A walk through mutations in a minibinder against ClpS

The target is the ATP-dependent Clp protease adapter protein ClpS from Planctomycetota.

Target sequence: MAEVEERTAIRRRPEKGRPEKDSRPKRQPRYNVVLWDDDEHTYEYVIRMMKELFGHPQERGSQIAEQVDKLGKAICLTTTKEHAELKRDQIHAYGRDSLIARCQGSMSATIEPLPE

Starting binder sequence: GAEAPGPGELSPRQYREMFEKMERLMKLFKEFRRNFDTMSNAEAEAAIAEIERLLNELAPYAREGRGPPAQLLAKLRRLLEAFRRRLEERRRRQ

Modelled complex:
Amino acid sequence: MAEVEERTAIRRRPEKGRPEKDSRPKRQPRYNVVLWDDDEHTYEYVIRMMKELFGHPQERGSQIAEQVDKLGKAICLTTTKEHAELKRDQIHAYGRDSLIARCQGSMSATIEPLPE
Amino acid sequence: GAEAPGPGELSPRQYREMFEKMERLMKLFKEFRRNFDTMSNAEAEAAIAEIERLLNELAPYAREGRGPPAQLLAKLRRLLEAFRRRLEERRRRQ
């Protein structure tokens, strides 16, 4: 099951053997990508960013935008550490919201390990 | 590495403390922003002071790039200054 991996991208070629019996579901620590409110970005910006960076459909992007607005933060994705770091960096590079004149840049994200 | 973090890395306890402060800061800021127009001047002053205290407590975590982004804290300080100015204007009208 895999809510895991998104994929990663790289699966180079098919494996030739059977998978190991239970080495996969991992016990690797997982990380949340957390998006924080900064009062400088619209719901539409968040919905578009969630679709473009995470592939989230509009309904999920709207739910995330509402959580950011009401709670000050939302979890965008739970994944491996390195993937979470990439997504955090993509959020930081996404750019300003041109609909908000005082907006000076991208929203901010952090990653946090999940408790186990 | 379970007890001590590597160089430049927060320990699990430091991570938890930082996230708890971030959550409290955001909750207070959202409540403050939502309620500013209906708060008394004294209530607004107290909220500003508490938000500033949390920002000051979070600043060391941002220093190494391992805590809240320094840009976020700077944006929140600028927002707080804007509200402080709005409060001063409101006091003069009263």
């Amino acid at each position: 099951m895999a809510e895991v991996e998104e994929r990663t991208a790289i699966r180079r070629r098919p494996e030739k053997g059977r998978p190991e019996k239970d080495s996969r579901p991992k016990r690797q620590p997982r990380y949340n990508v957390v998006l924080w409110d900064d009062d400088e970005h619209t719901y539409e910006y968040v919905i578009r960013m969630m679709k473009e960076l995470f592939g989230h459909p509009q309904e999920r992007g709207s739910q995330i935008a509402e959580q950011v607005d009401k709670l000050g933060k939302a979890i965008c994705l739970t994944t491996t550490k390195e993937h979470a770091e990439l997504k955090r960096d993509q959020i930081h590079a996404y750019g300003r919201d041109s609909l908000i004149a005082r907006c000076q840049g991208s929203m901010s994200a952090t990653i946090e390990p999940l408790p186990e | 590495g379970a007890e001590a973090p590597g160089p430049g890395e927060l320990s699990p306890r430091q991570y938890r403390e930082m996230f708890e402060k971030m959550e409290r800061l955001m909750k207070l800021f959202k409540e403050f922003r939502r309620n500013f127009d209906t708060m008394s001047n004294a209530e607004a002053e107290a909220a500003i002071a508490e938000i500033e205290r949390l920002l000051n407590e979070l600043a060391p975590y941002a220093r190494e790039g391992r805590g809240p982004p320094a840009q976020l804290l700077a944006k929140l300080r600028r927002l707080l200054e804007a509200f402080r100015r709005r409060l001063e204007e409101r006091r003069r009208r009263q």

Every structure and outcome here reflects how a predictive model sees the interface, and none comes from an experiment.

The first variant, K75M with L79K, is predicted to bind much more weakly than the starting design, which remains the parent sequence. Both positions lie in the binder's third helix. K75 forms salt bridges with target D38 and E40 and a hydrogen bond to the backbone of target S106. Methionine still rests against the acidic residues but has no charge to pair with them. At position 79, lysine trades leucine's contact with target D39 for a hydrogen bond to the backbone of target D38, which apparently does not compensate.

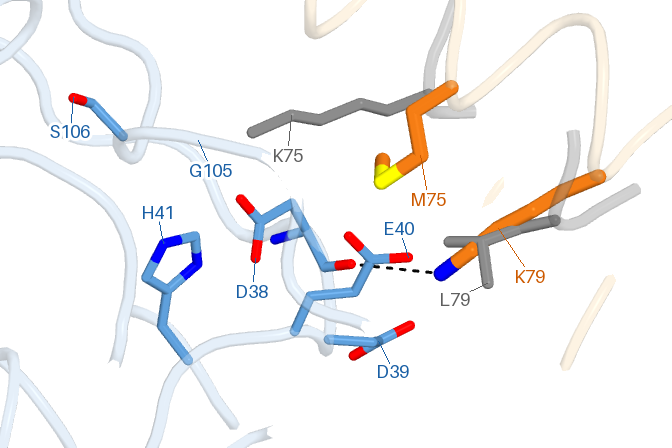
K75M and L79K near target D38, D39, E40 and S106, with old side chains in gray, new ones in orange and target residues in blue. Each close-up shows one of several predicted models, with close polar atoms joined by dashes; the discussion ignores those that don't recur across predictions.

Combining S11L with K75M is predicted to be strongly deleterious. Binder S11 sits in a loop with no lasting target contact, so the lost charge at position 75 is the likelier cause. The variant cannot be placed reliably on the target, leaving its new contacts unknown.

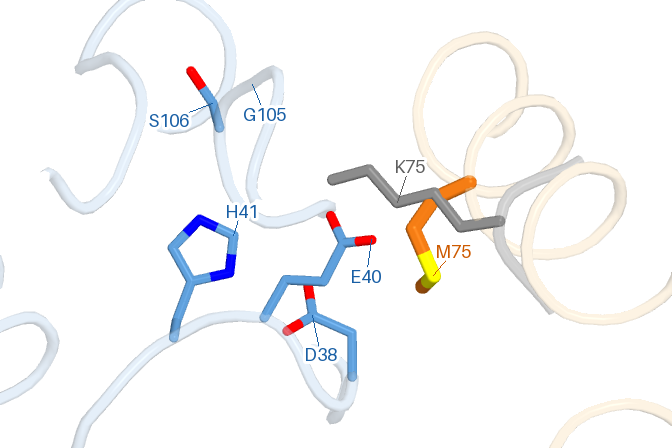
K75M with target D38, E40 and S106.

With K75Q and L79R, predicted binding is far weaker. Glutamine 75 hydrogen-bonds to target E40, and arginine 79 forms a salt bridge with the same residue. However, the salt bridge to target D38 is gone, the binder shifts, and its K30 loses contact with target G72. A positive charge one helical turn away seems a poor substitute for K75.

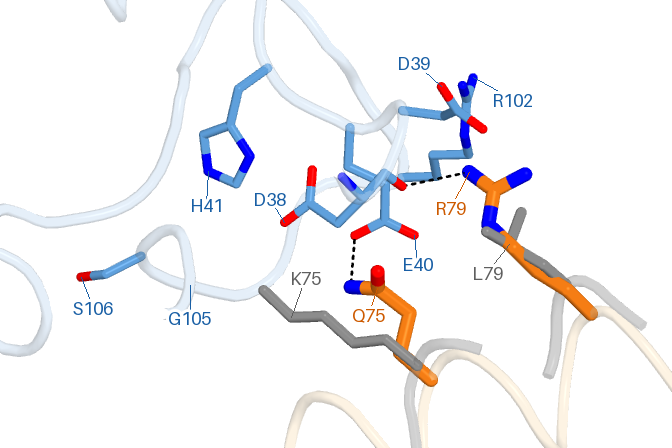
K75Q and L79R beside target D38, D39, E40 and R102.

The pair E23L and L72F is predicted to be highly deleterious, and no dependable binding arrangement emerges. In the parent sequence, E23 in the first helix forms a salt bridge with target K73, while L72 in the third lies against target W36 and S108. Leucine cannot keep that salt bridge, and phenylalanine may be too bulky for its site. Either mutation could be responsible.

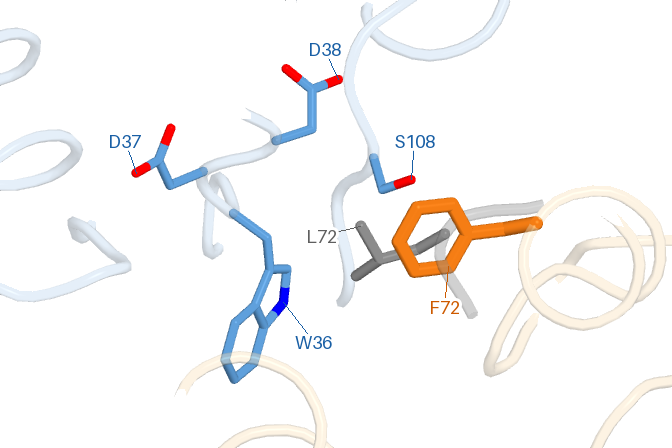
L72F with target W36, D37, D38 and S108.

A variant carrying Y15K and L72K is predicted to bind far more weakly. Binder Y15, in the first helix, originally contacts target P113, and L72 offers a nonpolar surface to target W36. Burying a lysine's charge is generally costly, which may matter at position 72, but the modelled complex is too uncertain to show what either lysine does.

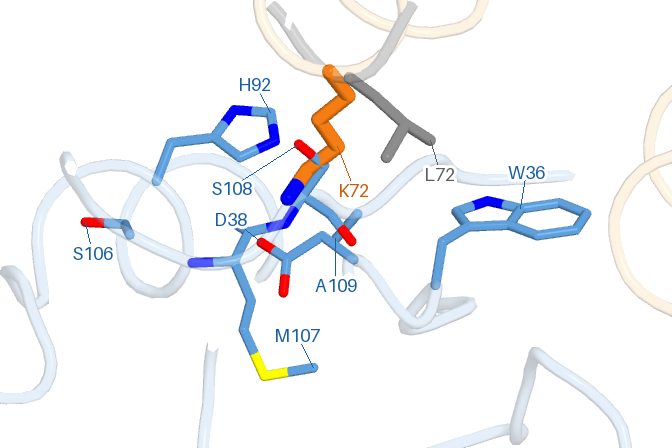
L72K laid onto the parent's pose, with target W36, D38 and S108.

Y15R together with M26F is predicted to be very deleterious, with the binder's placement unresolved. In the parent's first helix, M26 fits against target W36, D37 and G72. A rigid ring may not follow this surface as flexible methionine does, although losing the tyrosine at position 15 could also contribute.

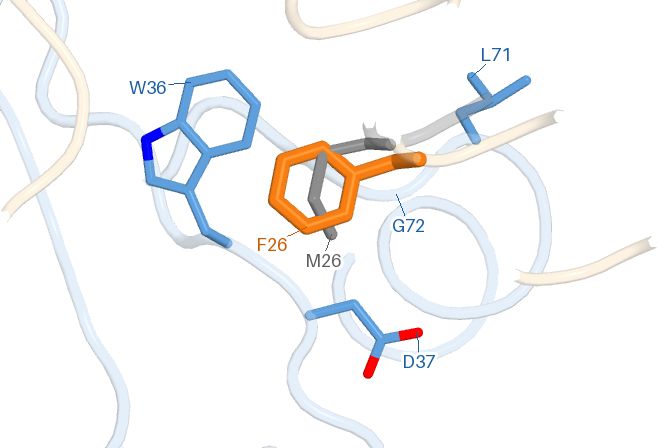
M26F among target W36, D37, L71 and G72.

Introducing K30Y and K75T is predicted to weaken binding greatly. From the first helix, binder K30 forms salt bridges with target D37 and D69 and a hydrogen bond to the latter's backbone. The variant has no reliable docked structure, but it removes positive charge from both contacting helices, which plausibly suits this acidic surface poorly.

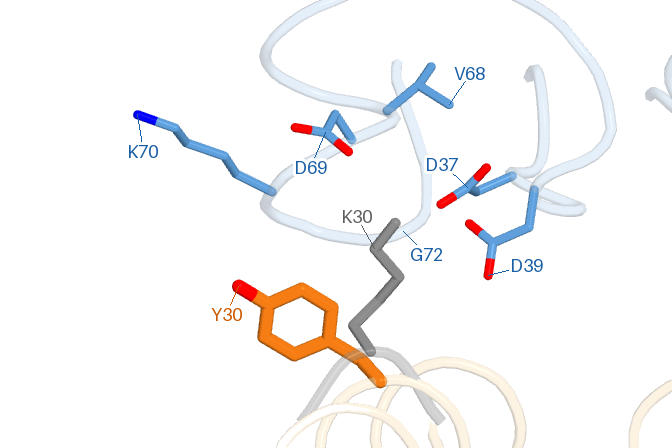
K30Y near target D37, D39, D69 and G72.

For E23Q with R33Y, the prediction is strongly deleterious. Both mutations remove first-helix charges that form salt bridges in the parent, E23 with target K73 and R33 with target D39. Glutamine keeps roughly glutamate's shape, while tyrosine changes both shape and charge. The new contacts cannot be read with confidence, and the two effects cannot be separated.

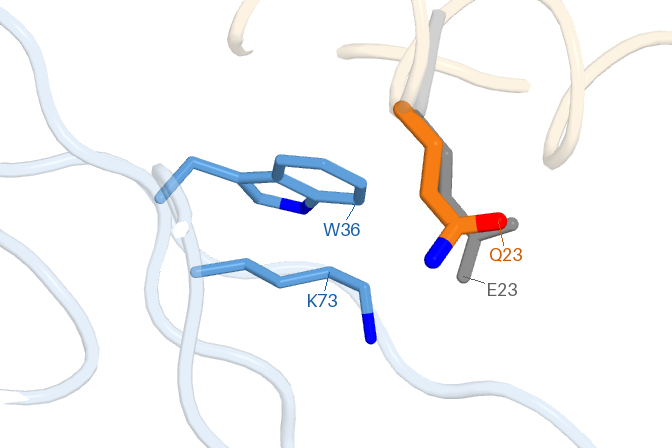
E23Q laid onto the parent's pose, with target W36 and K73.

The variant with F19M and G67L is predicted to bind more tightly. In the first helix, F19 contacts target V34, W36 and E112, whereas methionine contacts target W36 and K73. In the binder's loop, G67 only grazes target T110, but leucine reaches target W36. Binder P69 also moves from target S108 onto W36, and the backbone of binder G65 gains a hydrogen bond to target R88. Fuller nonpolar coverage of the tryptophan may outweigh the lost contacts of binder Y15 with target P113 and binder K30 with target G72. Both mutations enter the parent sequence.

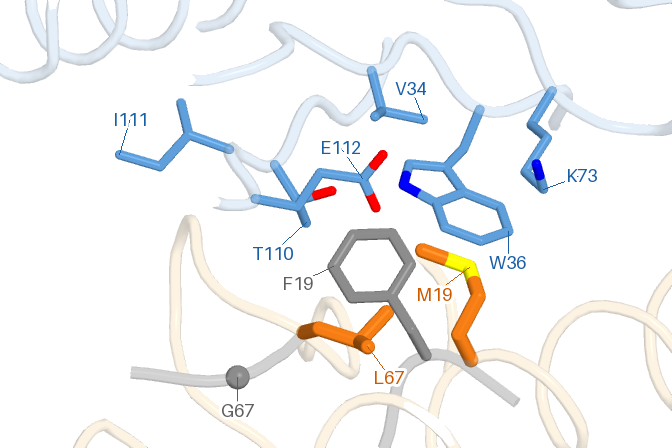
F19M and G67L with target V34, W36, K73, T110 and E112.

Adding Q71M and L79K is predicted to be beneficial. Position 71, in the third helix, is marginal to the interface: glutamine brushes target S106 and S108, and methionine only S108. L79 has no persistent contact in this parent, while lysine forms a salt bridge with target E40, despite approaching the positive target R102. L79K also appears in the first variant, but here it supplements an intact K75, which may explain the difference. Its effect is not isolated from Q71M, and both mutations are carried forward.

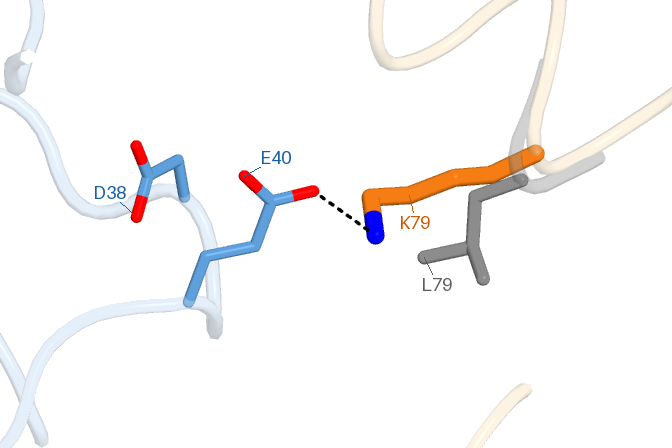
L79K beside target D38 and E40.

Against this updated parent sequence, R63A with L76N is predicted to be strongly deleterious. Neither loop position 63 nor third-helix position 76 holds a steady target contact before or after. Elsewhere, binder G65 loses its hydrogen bond to target R88, while binder K79 gains one to the backbone of target D38. Direct contacts do not explain the result, though the mutations may disturb the binder's own fold.

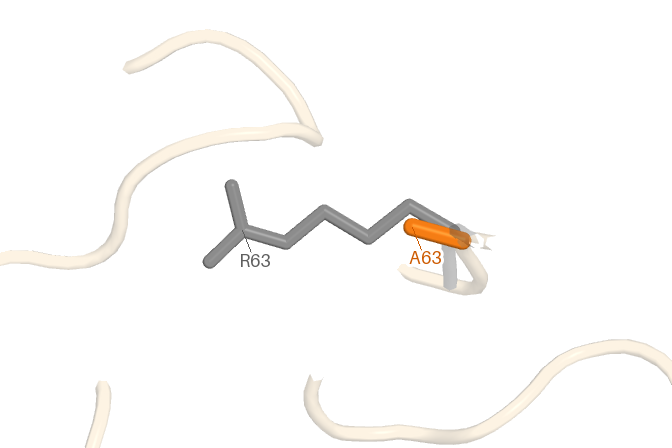
R63A, with no target residue close enough to be drawn.

Predicted binding is much weaker with K21H and K75M. Position 21 in the first helix makes no steady target contact with either side chain. Methionine 75 still touches target D38 but gives up the salt bridges to D38 and E40. A new salt bridge from binder K30 to target D39 appears insufficient to make up the loss.

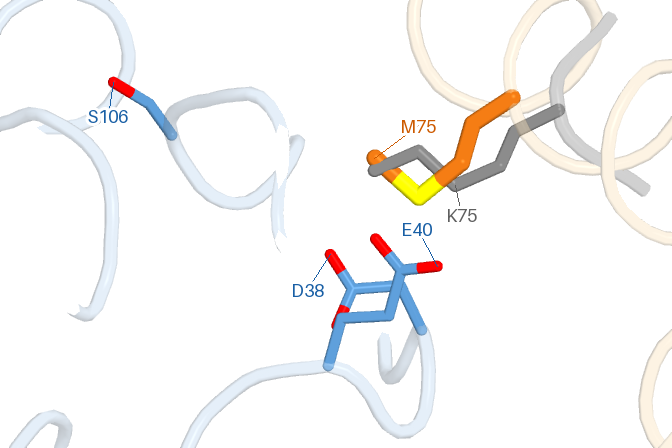
K75M near target D38, E40 and S106.

The combination of L67G and R86E is predicted to be highly deleterious. Returning to glycine removes the leucine's contact with target W36, and binder G65 loses its hydrogen bond to target R88. This supports a role for L67 in the earlier gain. Still, R86E reverses a charge in the third helix and could act indirectly, even without a steady target contact.

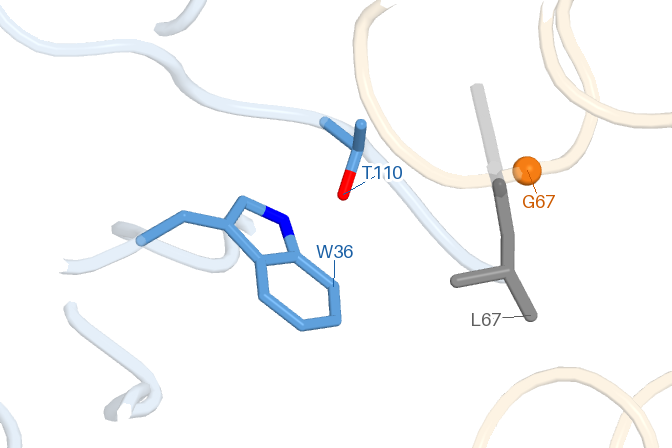
L67G with target W36 and T110.

R24A paired with K75M is predicted to bind more weakly, though the setback is smaller than in the other K75M variants. First-helix position 24 has no stable target contact in either form. Methionine 75 stays against target D38 and E40 without the salt bridges, again suggesting that filling this space is not enough without the charge.

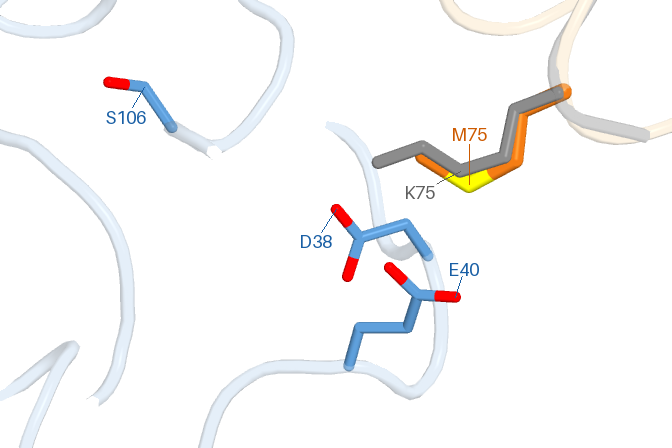
K75M alongside target D38, E40 and S106.

G65F with M71F is predicted to be very deleterious. The backbone of binder G65 hydrogen-bonds to target R88 and to the backbone of target I111, and phenylalanine keeps neither bond. Glycine can adopt conformations that other residues disfavor, so the loop may depend on it. Binder F71 only skims target S108. The loop gains some contacts elsewhere, but binder E23 parts from target K73 and binder M26 from target W36.

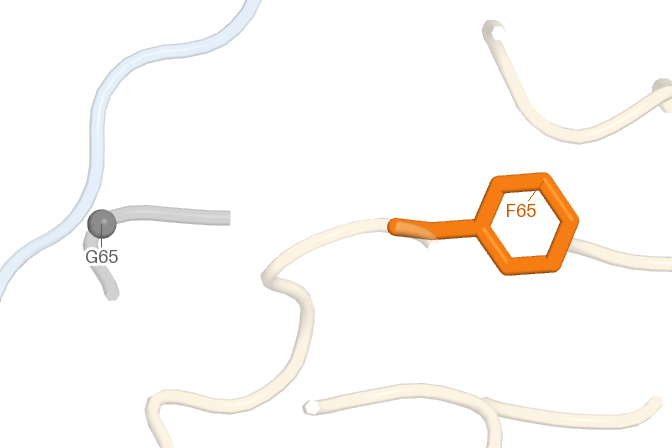
G65F with the old binder laid onto the new pose and no target residue near enough to be drawn.

Mutating K30Y and K75N together is predicted to weaken binding sharply, and the binder's position becomes uncertain. In this parent, K30 pairs with target D69, and K75 with target D38 and E40. Tyrosine and asparagine can form hydrogen bonds but not salt bridges, so lost charge pairing is a reasonable explanation.

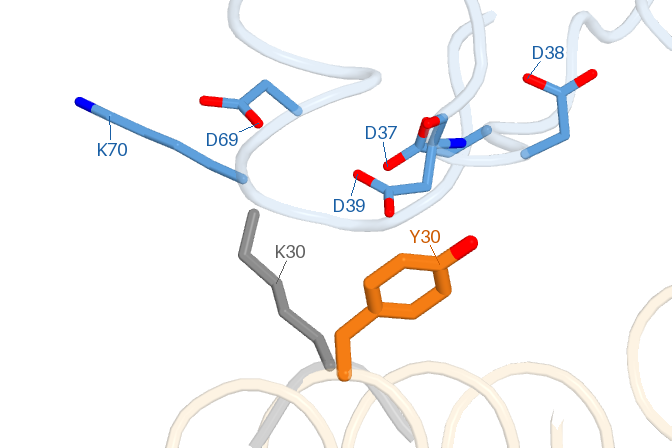
K30Y laid onto the parent's pose, with target D37, D39 and D69.

The variant carrying K30D and L72H is predicted to bind far more weakly. The binder adopts a different orientation, in which aspartate 30 leaves target D69, pairs with target K73 and touches target W36. Histidine 72 keeps the leucine's contact with target D38 but loses W36. Repulsion from target D69 and a more polar residue at position 72 could both encourage this rearrangement.

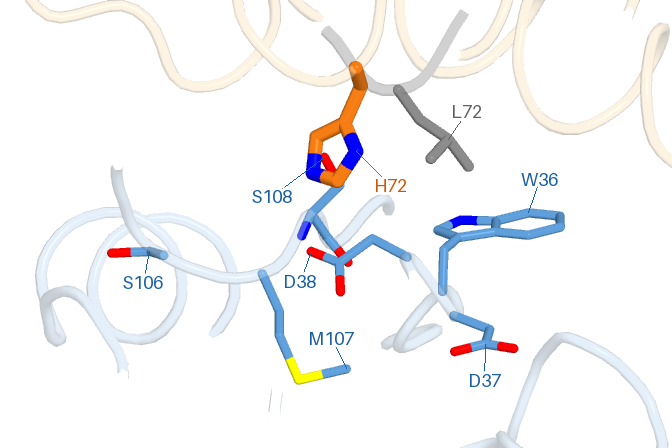
L72H with target W36, D38 and S108.

The best design overall carries F19M, G67L, Q71M and L79K. It is predicted to bind much more tightly than the starting design, and its interface is modelled with confidence.

Final binder sequence: GAEAPGPGELSPRQYREMMEKMERLMKLFKEFRRNFDTMSNAEAEAAIAEIERLLNELAPYAREGRLPPAMLLAKLRRKLEAFRRRLEERRRRQ

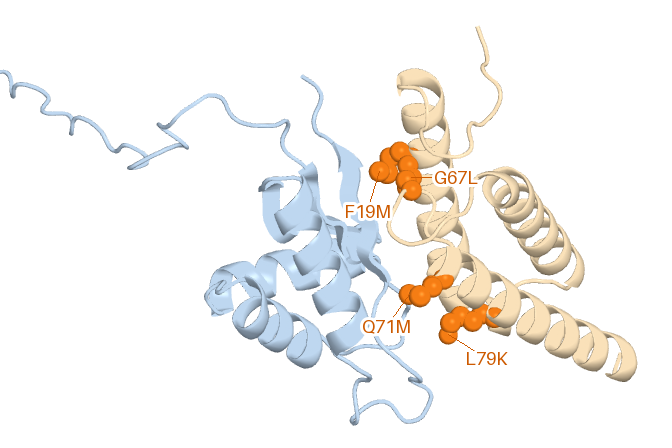
The whole final complex, with the target in pale blue, the binder in pale orange and the side chains that differ from the start as orange spheres.

The predictions favor a binder that surrounds target W36 with nonpolar, nonaromatic side chains: M19, M22 and M26 from the first helix, L67 and P69 from the loop, and L72 from the third helix. They also favor glycine at binder position 65, whose backbone bonds to target R88 and I111.

Around this center, they favor complementary charges. The best-supported case is binder K75 against target D38 and E40, since every variant that replaces it fares worse, with K79 as a possible reinforcement. Binder K30 and R33 meet target D69 and D39, respectively, while the acidic binder E23 meets target K73.

The predictions argue against neutralizing or reversing these charges, putting aromatic rings at binder positions 26, 65 or 72, or making position 72 polar. They also caution against assuming that residues without target contacts, such as binder R63 and L76, are free to change. Because every variant carries two mutations, these preferences are inferences, firmest where different pairings point the same way.